# Substitutions in a minibinder against a marine sediment lysozyme

A valine near the end of a helix marks this site on the target, a lysozyme from a marine sediment metagenome. With a neighbouring leucine and alanine it forms a small nonpolar patch bordered by polar and charged side chains. All structures and outcomes here are predictions, with no experimental measurements behind them.

Target sequence: MASIELLNKMLKLDEGLRLKPYLDTADPPKLTIGIGRNLDDVGISEQEALMLLDSDIAKLLVNAHLQRILNGHDQVRQSVILNMAFNMGVKGLLKFRNMLSAFEAKDYVTAALEMLDSKWAEQVGDRAIRLAYMMKDGKIHDDYA

Starting binder, 74 residues: MSEEIKELYESMLESSKKHPEIFKEFVKDYFNDDDDDDDDDDDDLSPEEKFLDFIRSFNQAFPALLELYKRRQQ

Modelled complex:
């Protein structure tokens, strides 16, 4: 049986490591990422997708600006903020100045209204409605239960 | 004076002893300069206030980070 350690070293060298998508040398070229992972033909597994999600959530949890926003609030409302930050990025979330001001004051009714009064809400539709309900009432929306 | 702060600090120390890998990852990413550069001046926090923010942020994030860590072990 081949050595996994040796094979790992061989493939890292021969395939390279690319953290952004690229077209490989095939004919026709295939969209590829990482260490030779063919996205067009192979894609990613469910387990791999969940690992990426956990990594992305961890990145949000260690963000200093986001932690300051979350401090002092219940878990349901923290989840709303984290969901929005995941969707639009922390910098995008920070542009919701009126919503965040209301949130800091624990004026959750106003915060929910500011969420709905946005281009983001028009773009994501039902997602914004579910999150605004959770912001307003501090309860998990039935669709997420 | 700062009994609450002392409790938070001791809680952080206990958590970091049990899970040094979580603490290392948090410290590395919390102070990462790559994604925070919009102000000419800093955020107007004193070193003491920055230290308090760090302690509070760690204690707040730790239960969720621990859950994510446990998922990686499955």
């Amino acid at each position: 049986m081949a050595s996994i350690e040796l094979l790992n070293k061989m493939l890292k060298l021969d395939e390279g490591l690319r953290l952004k998508p690229y077209l490989d040398t095939a004919d026709p070229p295939k969209l590829t990422i990482g260490i030779g992972r063919n996205l067009d033909d192979v894609g990613i597994s469910e387990q791999e997708a969940l690992m990426l999600l956990d990594s992305d959530i961890a990145k949000l949890l260690v963000n200093a600006h986001l932690q300051r926003i979350l401090n002092g609030h219940d878990q349901v409302r923290q989840s709303v903020i984290l969901n929005m930050a995941f969707n639009m990025g922390v910098k995008g979330l920070l542009k919701f100045r009126n919503m965040l001001s209301a949130f800091e004051a624990k004026d959750y009714v106003t915060a929910a209204l500011e969420m709905l009064d946005s281009k983001w809400a028009e773009q994501v539709g039902d997602r914004a409605i579910r999150l605004a309900y959770m912001m307003k009432d501090g309860k998990i929306h039935d669709d997420y239960a | 004076m700062s009994e609450e702060i002392k409790e938070l600090y001791e809680s952080m120390l206990e958590s970091s002893k049990k899970h040094p890998e979580i603490f290392k990852e948090f410290v590395k990413d919390y102070f990462n300069d790559d994604d925070d550069d919009d102000d000419d001046d800093d955020d107007d926090l004193s070193p003491e206030e920055k230290f308090l923010d760090f302690i509070r942020s760690f204690n707040q994030a730790f239960p969720a980070l621990l859950e994510l860590y446990k998922r990686r072990q499955q």

Target residues are always labelled as such, and all others belong to the binder. At the start, the binder's second helix sets F26 and D29 against target V62, and Y30 against target A64. On its fourth helix, A64, L65 and L68 together cover target D54, I57, A58, L61 and V62. S57 and Q60 meet target Q67, and D53 forms a salt bridge with target R68.

Mutant 1. L65D. Predicted outcome: a large loss of affinity. In the starting design, L65 lies on target A58, L61 and V62, whereas the aspartate mutant cannot be placed reliably on the target. The likely cause is the cost of stripping water from a carboxylate on a surface that offers it no polar partner. The starting design remains the running best.

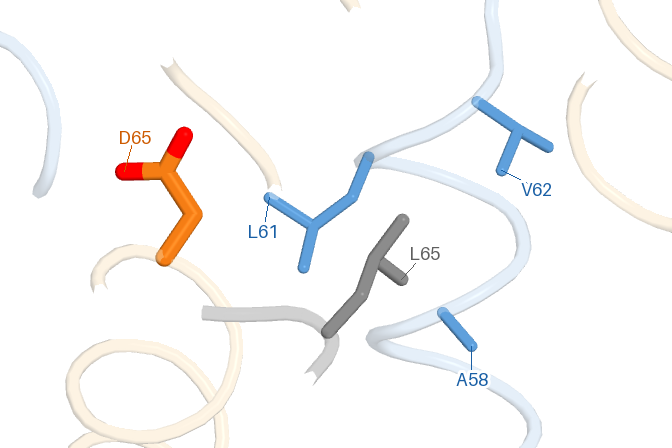
L65D laid onto the earlier pose, with the old side chain in gray, the new one in orange, and target A58, L61 and V62 in blue. In every panel, a dashed line is a polar contact in that particular model; only those that persist from model to model count as bonds in the text.

Mutant 2. D53E/Q60E/L65E, binder against the target: a large predicted regression from the running best. No dependable complex emerges. The substitutions lengthen the acid paired with target R68, put charge on the nonpolar patch, and replace the Q60 amide that hydrogen-bonds to target Q67 and Q78. Glutamate cannot donate hydrogen bonds as glutamine does, so more than one change may contribute.

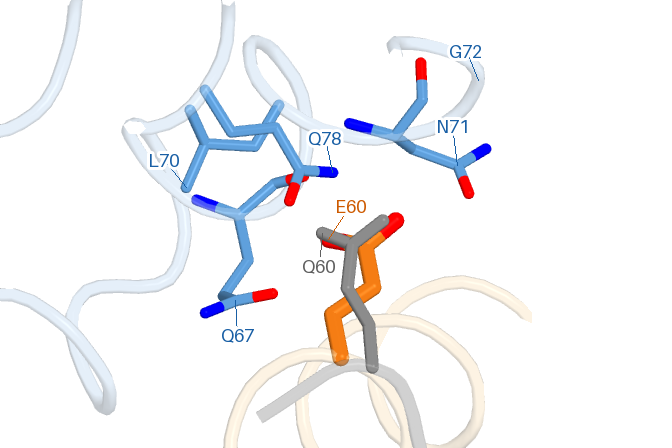
Q60E laid onto the earlier pose, with target Q67, L70, N71, G72 and Q78.

Mutant 3. Due to A64E, the modelled interaction is severely undermined. The methyl group of binder A64 rests on target L61, and with glutamate there the binding mode becomes uncertain. A longer, charged side chain probably suits this close nonpolar contact poorly, though size and charge are not separated here.

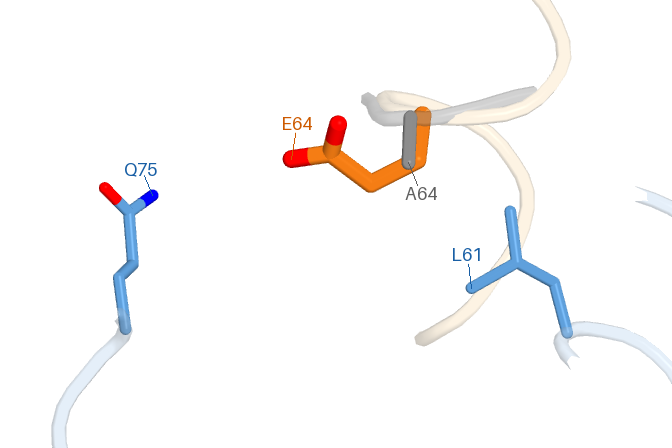
Binder substitution A64E with target L61 and Q75.

Mutant 4. In this binder, D36S/Q60V/A64F sharply reduces predicted binding. D36 has no regular partner at this stage, but valine removes the hydrogen-bonding group of Q60, and phenylalanine puts a ring where a methyl meets target L61. The mutant finds no convincing placement. Crowding at position 64 would agree with mutant 3, but the loss of Q60 could matter as much.

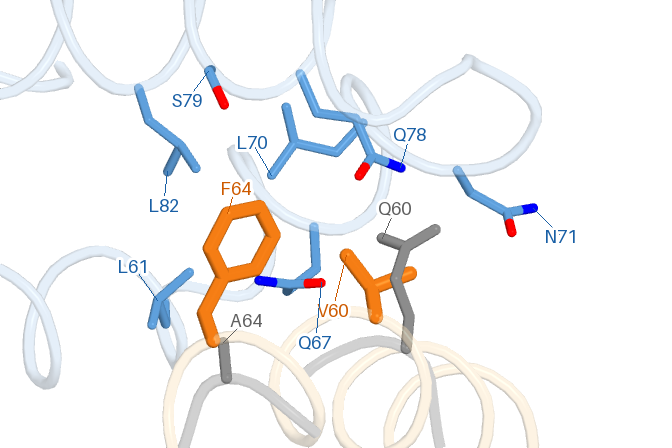
Q60V and A64F with target L61, Q67, L70, N71, Q78, S79 and L82.

Mutant 5. Consequence of D29G: greatly strengthened binding in the prediction. D29, on the second helix, presses against target V62, while glycine only grazes it. The backbone of neighbouring Y30 now hydrogen-bonds to the backbone of target V62, and D53 gains packing against target R68. Removing an acid from beside the valine plausibly lets the main chains approach each other. D29G is carried forward.

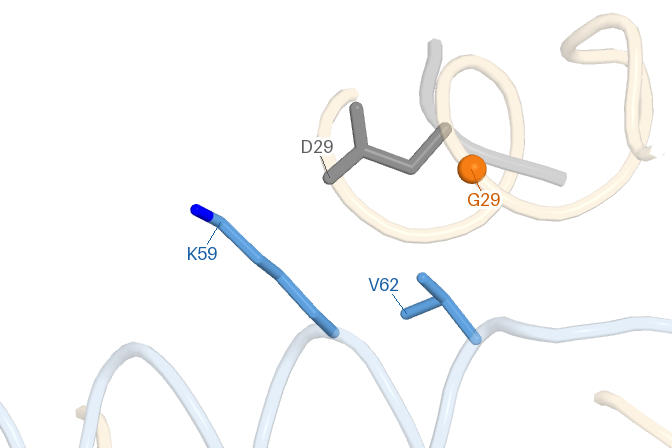
D29G with target K59 and V62.

Mutant 6. F26Y/A61G. Predicted outcome: a large loss of affinity. In the running best, F26 leans on target V62 and A61 lightly brushes target L61 and Q67, but the mutant has no well-defined bound position. Tyrosine adds a hydroxyl near a nonpolar contact, and glycine may loosen the fourth helix. Either could be responsible.

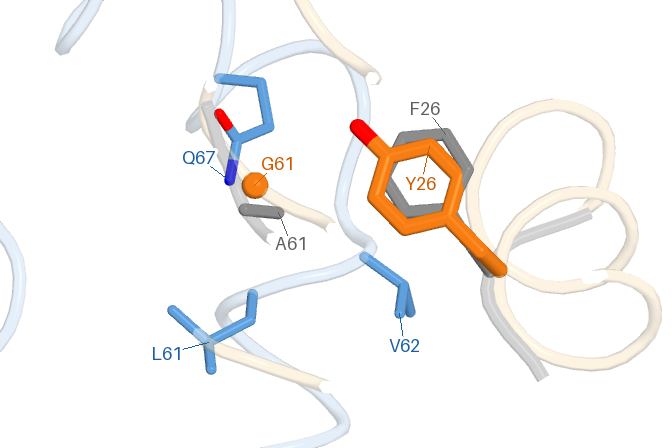
F26Y and A61G with target L61, V62 and Q67.

Mutant 7. L65Y, binder against the target: essentially no predicted change from the running best. Tyrosine covers target A58, L61 and V62 as leucine does, although the Y30 backbone hydrogen bond and the contact of binder A64 with target L61 disappear. An aromatic ring appears to supply the nonpolar surface that aspartate lacks. With no net advantage, leucine stays.

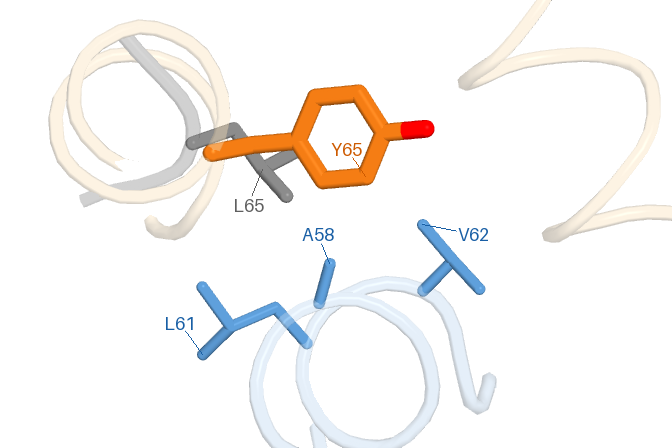
L65Y with target A58, L61 and V62.

Mutant 8. Due to D36I/L65I, the computed interaction is undermined. I65 keeps target L61 but loses target A58 and V62, perhaps because a side chain branched close to the backbone spreads less well over the patch. Position 36 stays marginal, skimming target K91 before and target H65 and K91 after. The contacts point to L65I, but it is not tested alone.

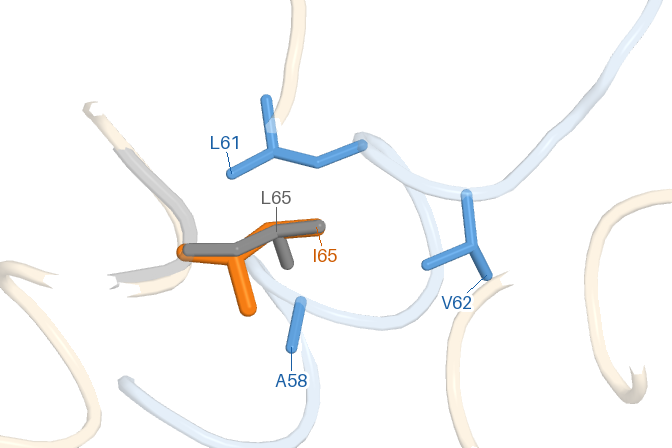
L65I with target A58, L61 and V62.

Mutant 9. In this binder, S16A/F31L/D33S boosts predicted binding. D33 has no lasting contact, whereas S33 sits against target A64, hydrogen-bonds to that residue's backbone, and uses its own backbone to bond with target H65. Nearby, D36 gains a hydrogen bond to target N63 and contact with target V90, and D37 settles against target H65. Positions 16 and 31 make no consistent contact in either design, so the serine seems the likeliest contributor. All three substitutions join the running best.

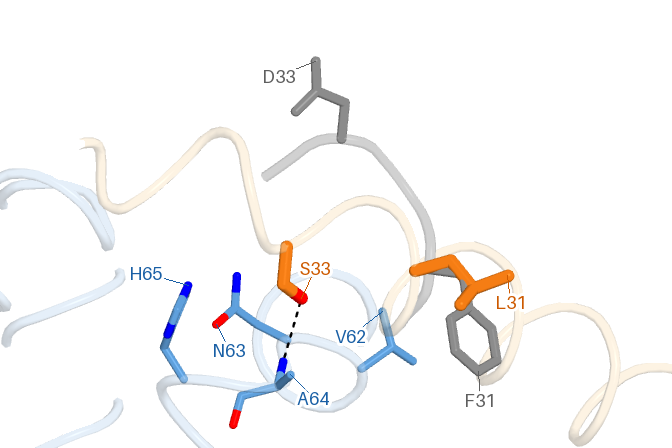
D33S and F31L, with the old binder laid onto the new pose, beside target V62, N63, A64 and H65.

Mutant 10. Consequence of S33D/Q60S/L68Q: greatly weakened binding in the model. No reliable arrangement of the complex remains. The mutant gives up the serine at target A64, shortens the side chain that reaches target Q67 and N71, and puts an amide where L68 covers target D54, I57 and A58. With separate parts of the interface changing at once, the loss cannot be assigned.

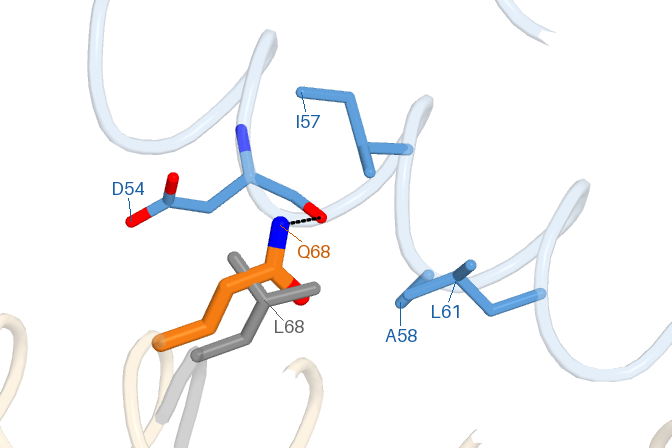
L68Q with target D54, I57, A58 and L61.

Mutant 11. R71L. Predicted outcome: loss of affinity. R71, near the end of the fourth helix, forms a salt bridge with target D54, which leucine hardly reaches and cannot complement in charge. Farther away, D36 loses target N63 and V90, and a salt bridge between D42 and target R68 goes too. The charge pair at target D54 appears useful, and arginine is retained.

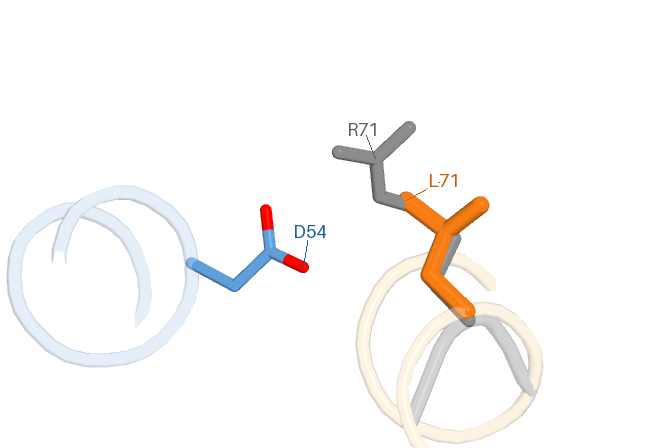
R71L with target D54.

Mutant 12. G29L/L31F/A61L, binder against the target: a steep predicted regression from the running best. G29 only just meets target V62, as A61 does target L61 and Q67, and position 31 has no steady partner. The mutant does not dock convincingly. Light contacts need not mean spare room, and the leucines may hold the helices away from the target.

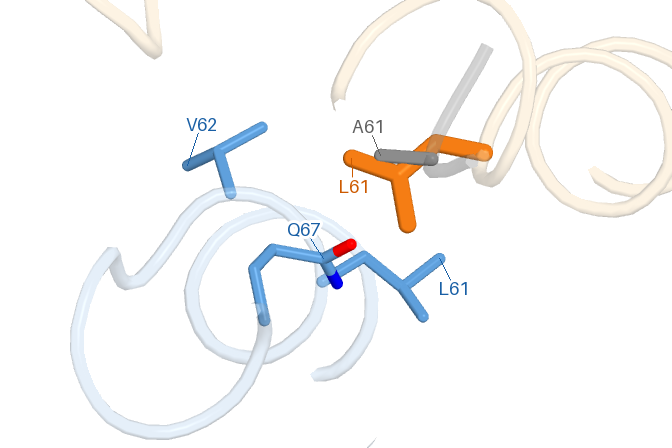
A61L with target L61, V62 and Q67.

Mutant 13. Due to A61T/L65E, the predicted interaction is badly undermined. The bound position is again unresolved. Glutamate replaces the leucine over target A58, L61 and V62, echoing the acids of mutants 1 and 2. Threonine, bulkier than alanine and less suited to a helix, may add a penalty beside target L61 and Q67.

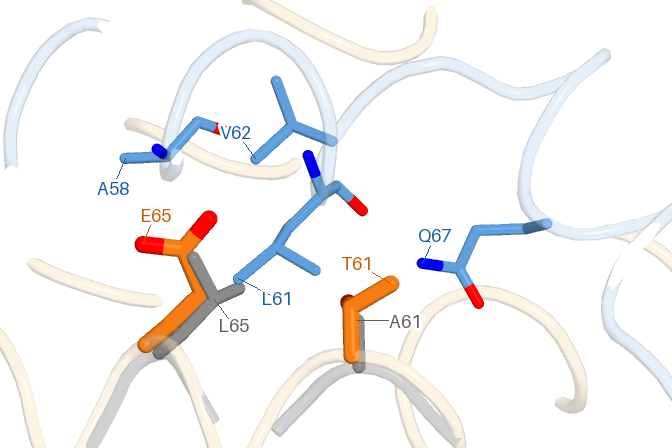
L65E and A61T laid onto the earlier pose, with target A58, L61, V62 and Q67.

Mutant 14. In this binder, D36E/A61K greatly reduces expected binding. Glutamate lengthens the side chain that meets target N63 and V90, while lysine brings length and charge next to target L61. No trustworthy complex results. A poor fit at position 61 is plausible, although D36E cannot be cleared.

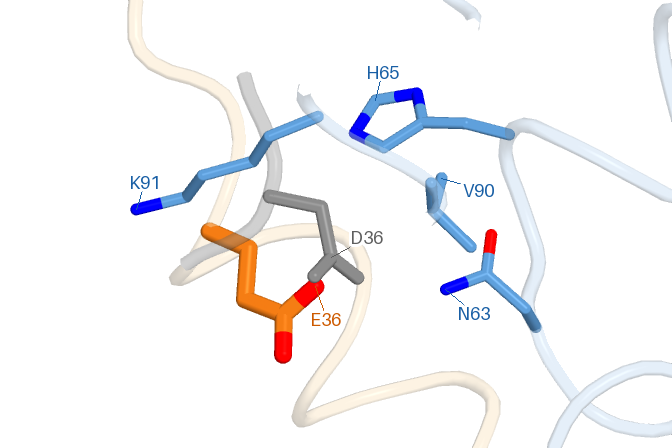
D36E with target N63, H65, V90 and K91.

Mutant 15. Consequence of D35S/A61G: much weaker predicted binding. Position 35 loses its faint contact with target K91, and position 61 its faint contact with target L61. S33 shifts its packing from target A64 to target N63, and D36 releases target N63 and V90. New links from D34 to target R68 and from Q60 to target Q78 do not compensate. These shifts hardly explain so large a loss, but A61G also appears in mutant 6, suggesting that the alanine supports the helix or its seating.

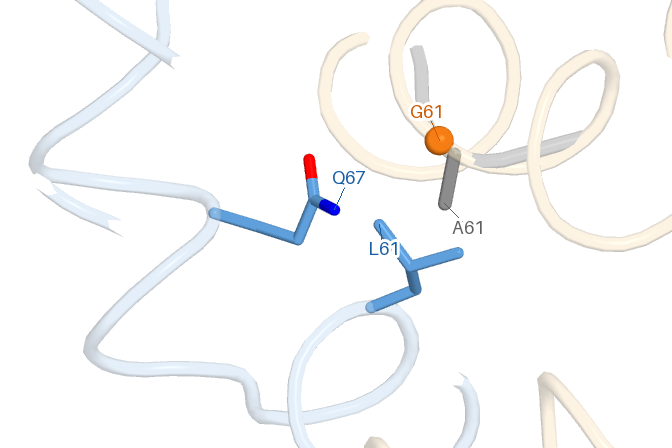
A61G with target L61 and Q67.

Mutant 16. S33D. Predicted outcome: loss of affinity. Aspartate touches and hydrogen-bonds to target H65, but lacks the serine's hold on target A64. The D36 and D37 contacts gained in mutant 9 also vanish. This reversal isolates position 33, and suggests that a small hydroxyl bonded to the target backbone helps position the residues that follow. S33 stays.

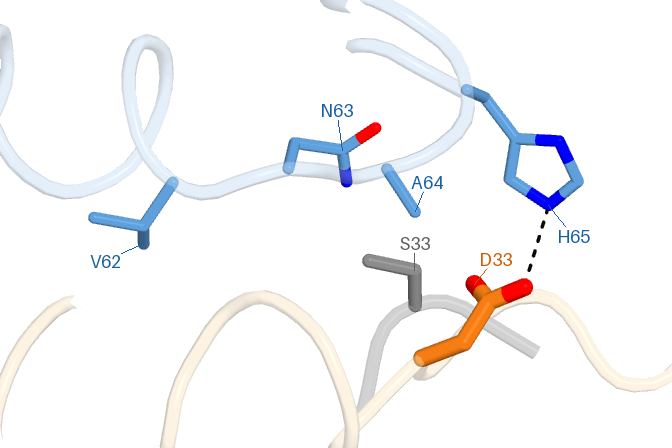
S33D with target V62, N63, A64 and H65.

Mutant 17. D36M/L68N, binder against the target: no appreciable predicted change from the running best. Methionine trades the hydrogen bond to target N63 for packing across target H65, V90 and K91. N68 loses target I57 but bonds to the backbone of target D54, against which R71 and R72 now also rest. D37 loses target H65 and L94, and L65 loses target A58. Gains and losses may cancel, and neither substitution is kept.

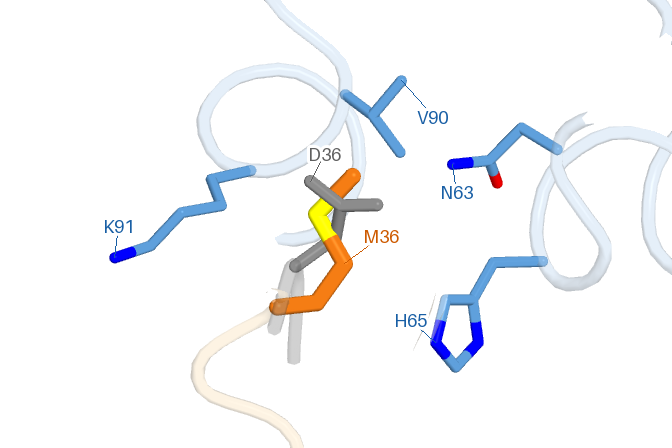
D36M with target N63, H65, V90 and K91.

Mutant 18. Due to H19Y/D34L, the modelled interaction is reinforced. D34 only brushes target H65, whereas L34 lies on target A64, giving that methyl group a nonpolar partner. S33 moves its packing from target A64 to target N63, D37 gains a hydrogen bond to target H65, and D36 loses target N63 and V90. Loop position 19 makes no regular contact either way, so D34L is the more direct explanation, though it is not isolated. Both are carried forward.

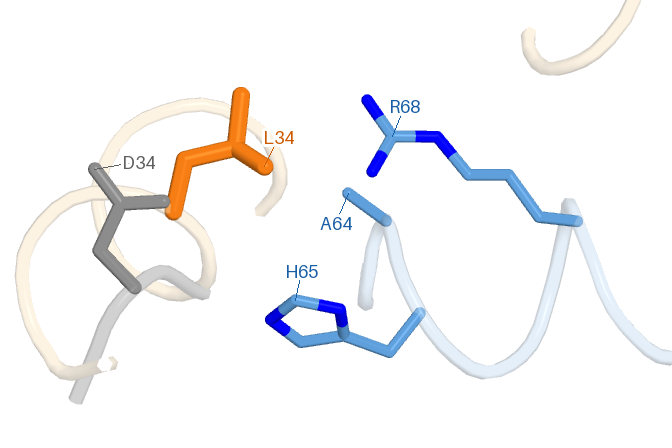
D34L with target A64, H65 and R68.

Mutant 19. In this binder, L34W/S57R/L65F strongly reduces computed binding. W34 still meets target A64 and R57 still meets target Q67, but F65 loses target L61. The backbone hydrogen bonds from Y30 to target V62 and from S33 to target H65 break, and Q60 leaves target L70, while Q60 and A61 gain packing on target Q67. Together, the larger side chains probably shift the binder out of its close fit. None is kept.

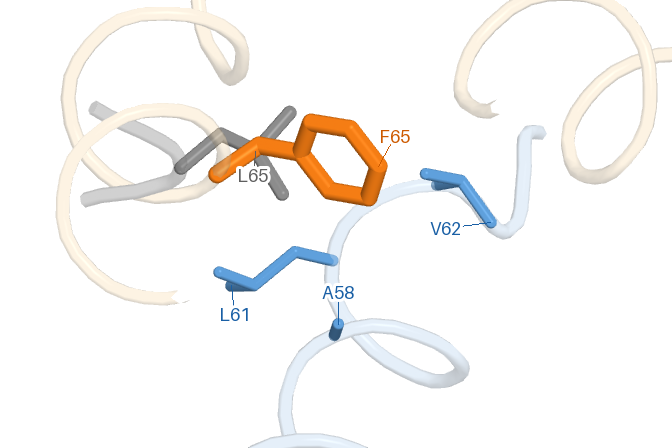
L65F with target A58, L61 and V62.

The best design overall is mutant 18, which carries S16A/H19Y/D29G/F31L/D33S/D34L. It is predicted to bind far better than the start, with a confidently modelled interface.

Final sequence: MSEEIKELYESMLESAKKYPEIFKEFVKGYLNSLDDDDDDDDDDLSPEEKFLDFIRSFNQAFPALLELYKRRQQ

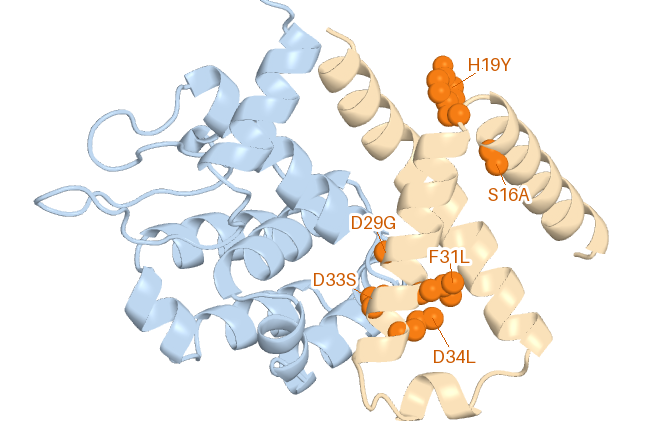
The whole final complex, with the target in pale blue, the binder in pale orange, and side chains that differ from the start as orange spheres.

Against this target, the predictions favor a fourth helix that lays A64, L65 and L68 over target I57, A58, L61 and V62. Leucine suits position 65, with tyrosine tolerated, and position 68 accepts asparagine at least alongside D36M. Alanine is preferred at 61 and 64, although the evidence at 61 comes entirely from combined substitutions. Around this core, the favored design keeps the Q60 amide bonded to target Q67 and pairs R71, D53 and D36 with target D54, R68 and K91 respectively. Of those charged residues, only R71 is tested alone.

On the second helix, the predictions favor a close approach to the stretch from target V62 to target H65. F26 covers the valine, glycine at 29 appears to make way for the Y30 backbone hydrogen bond, serine at 33 bonds to the target backbone, and leucine at 34 covers target A64. They argue against acids at 29, 33, 64 and 65 and against removing the positive charge at 71. More tentatively, they disfavor replacing Q60 or A61, or enlarging several interface side chains at once.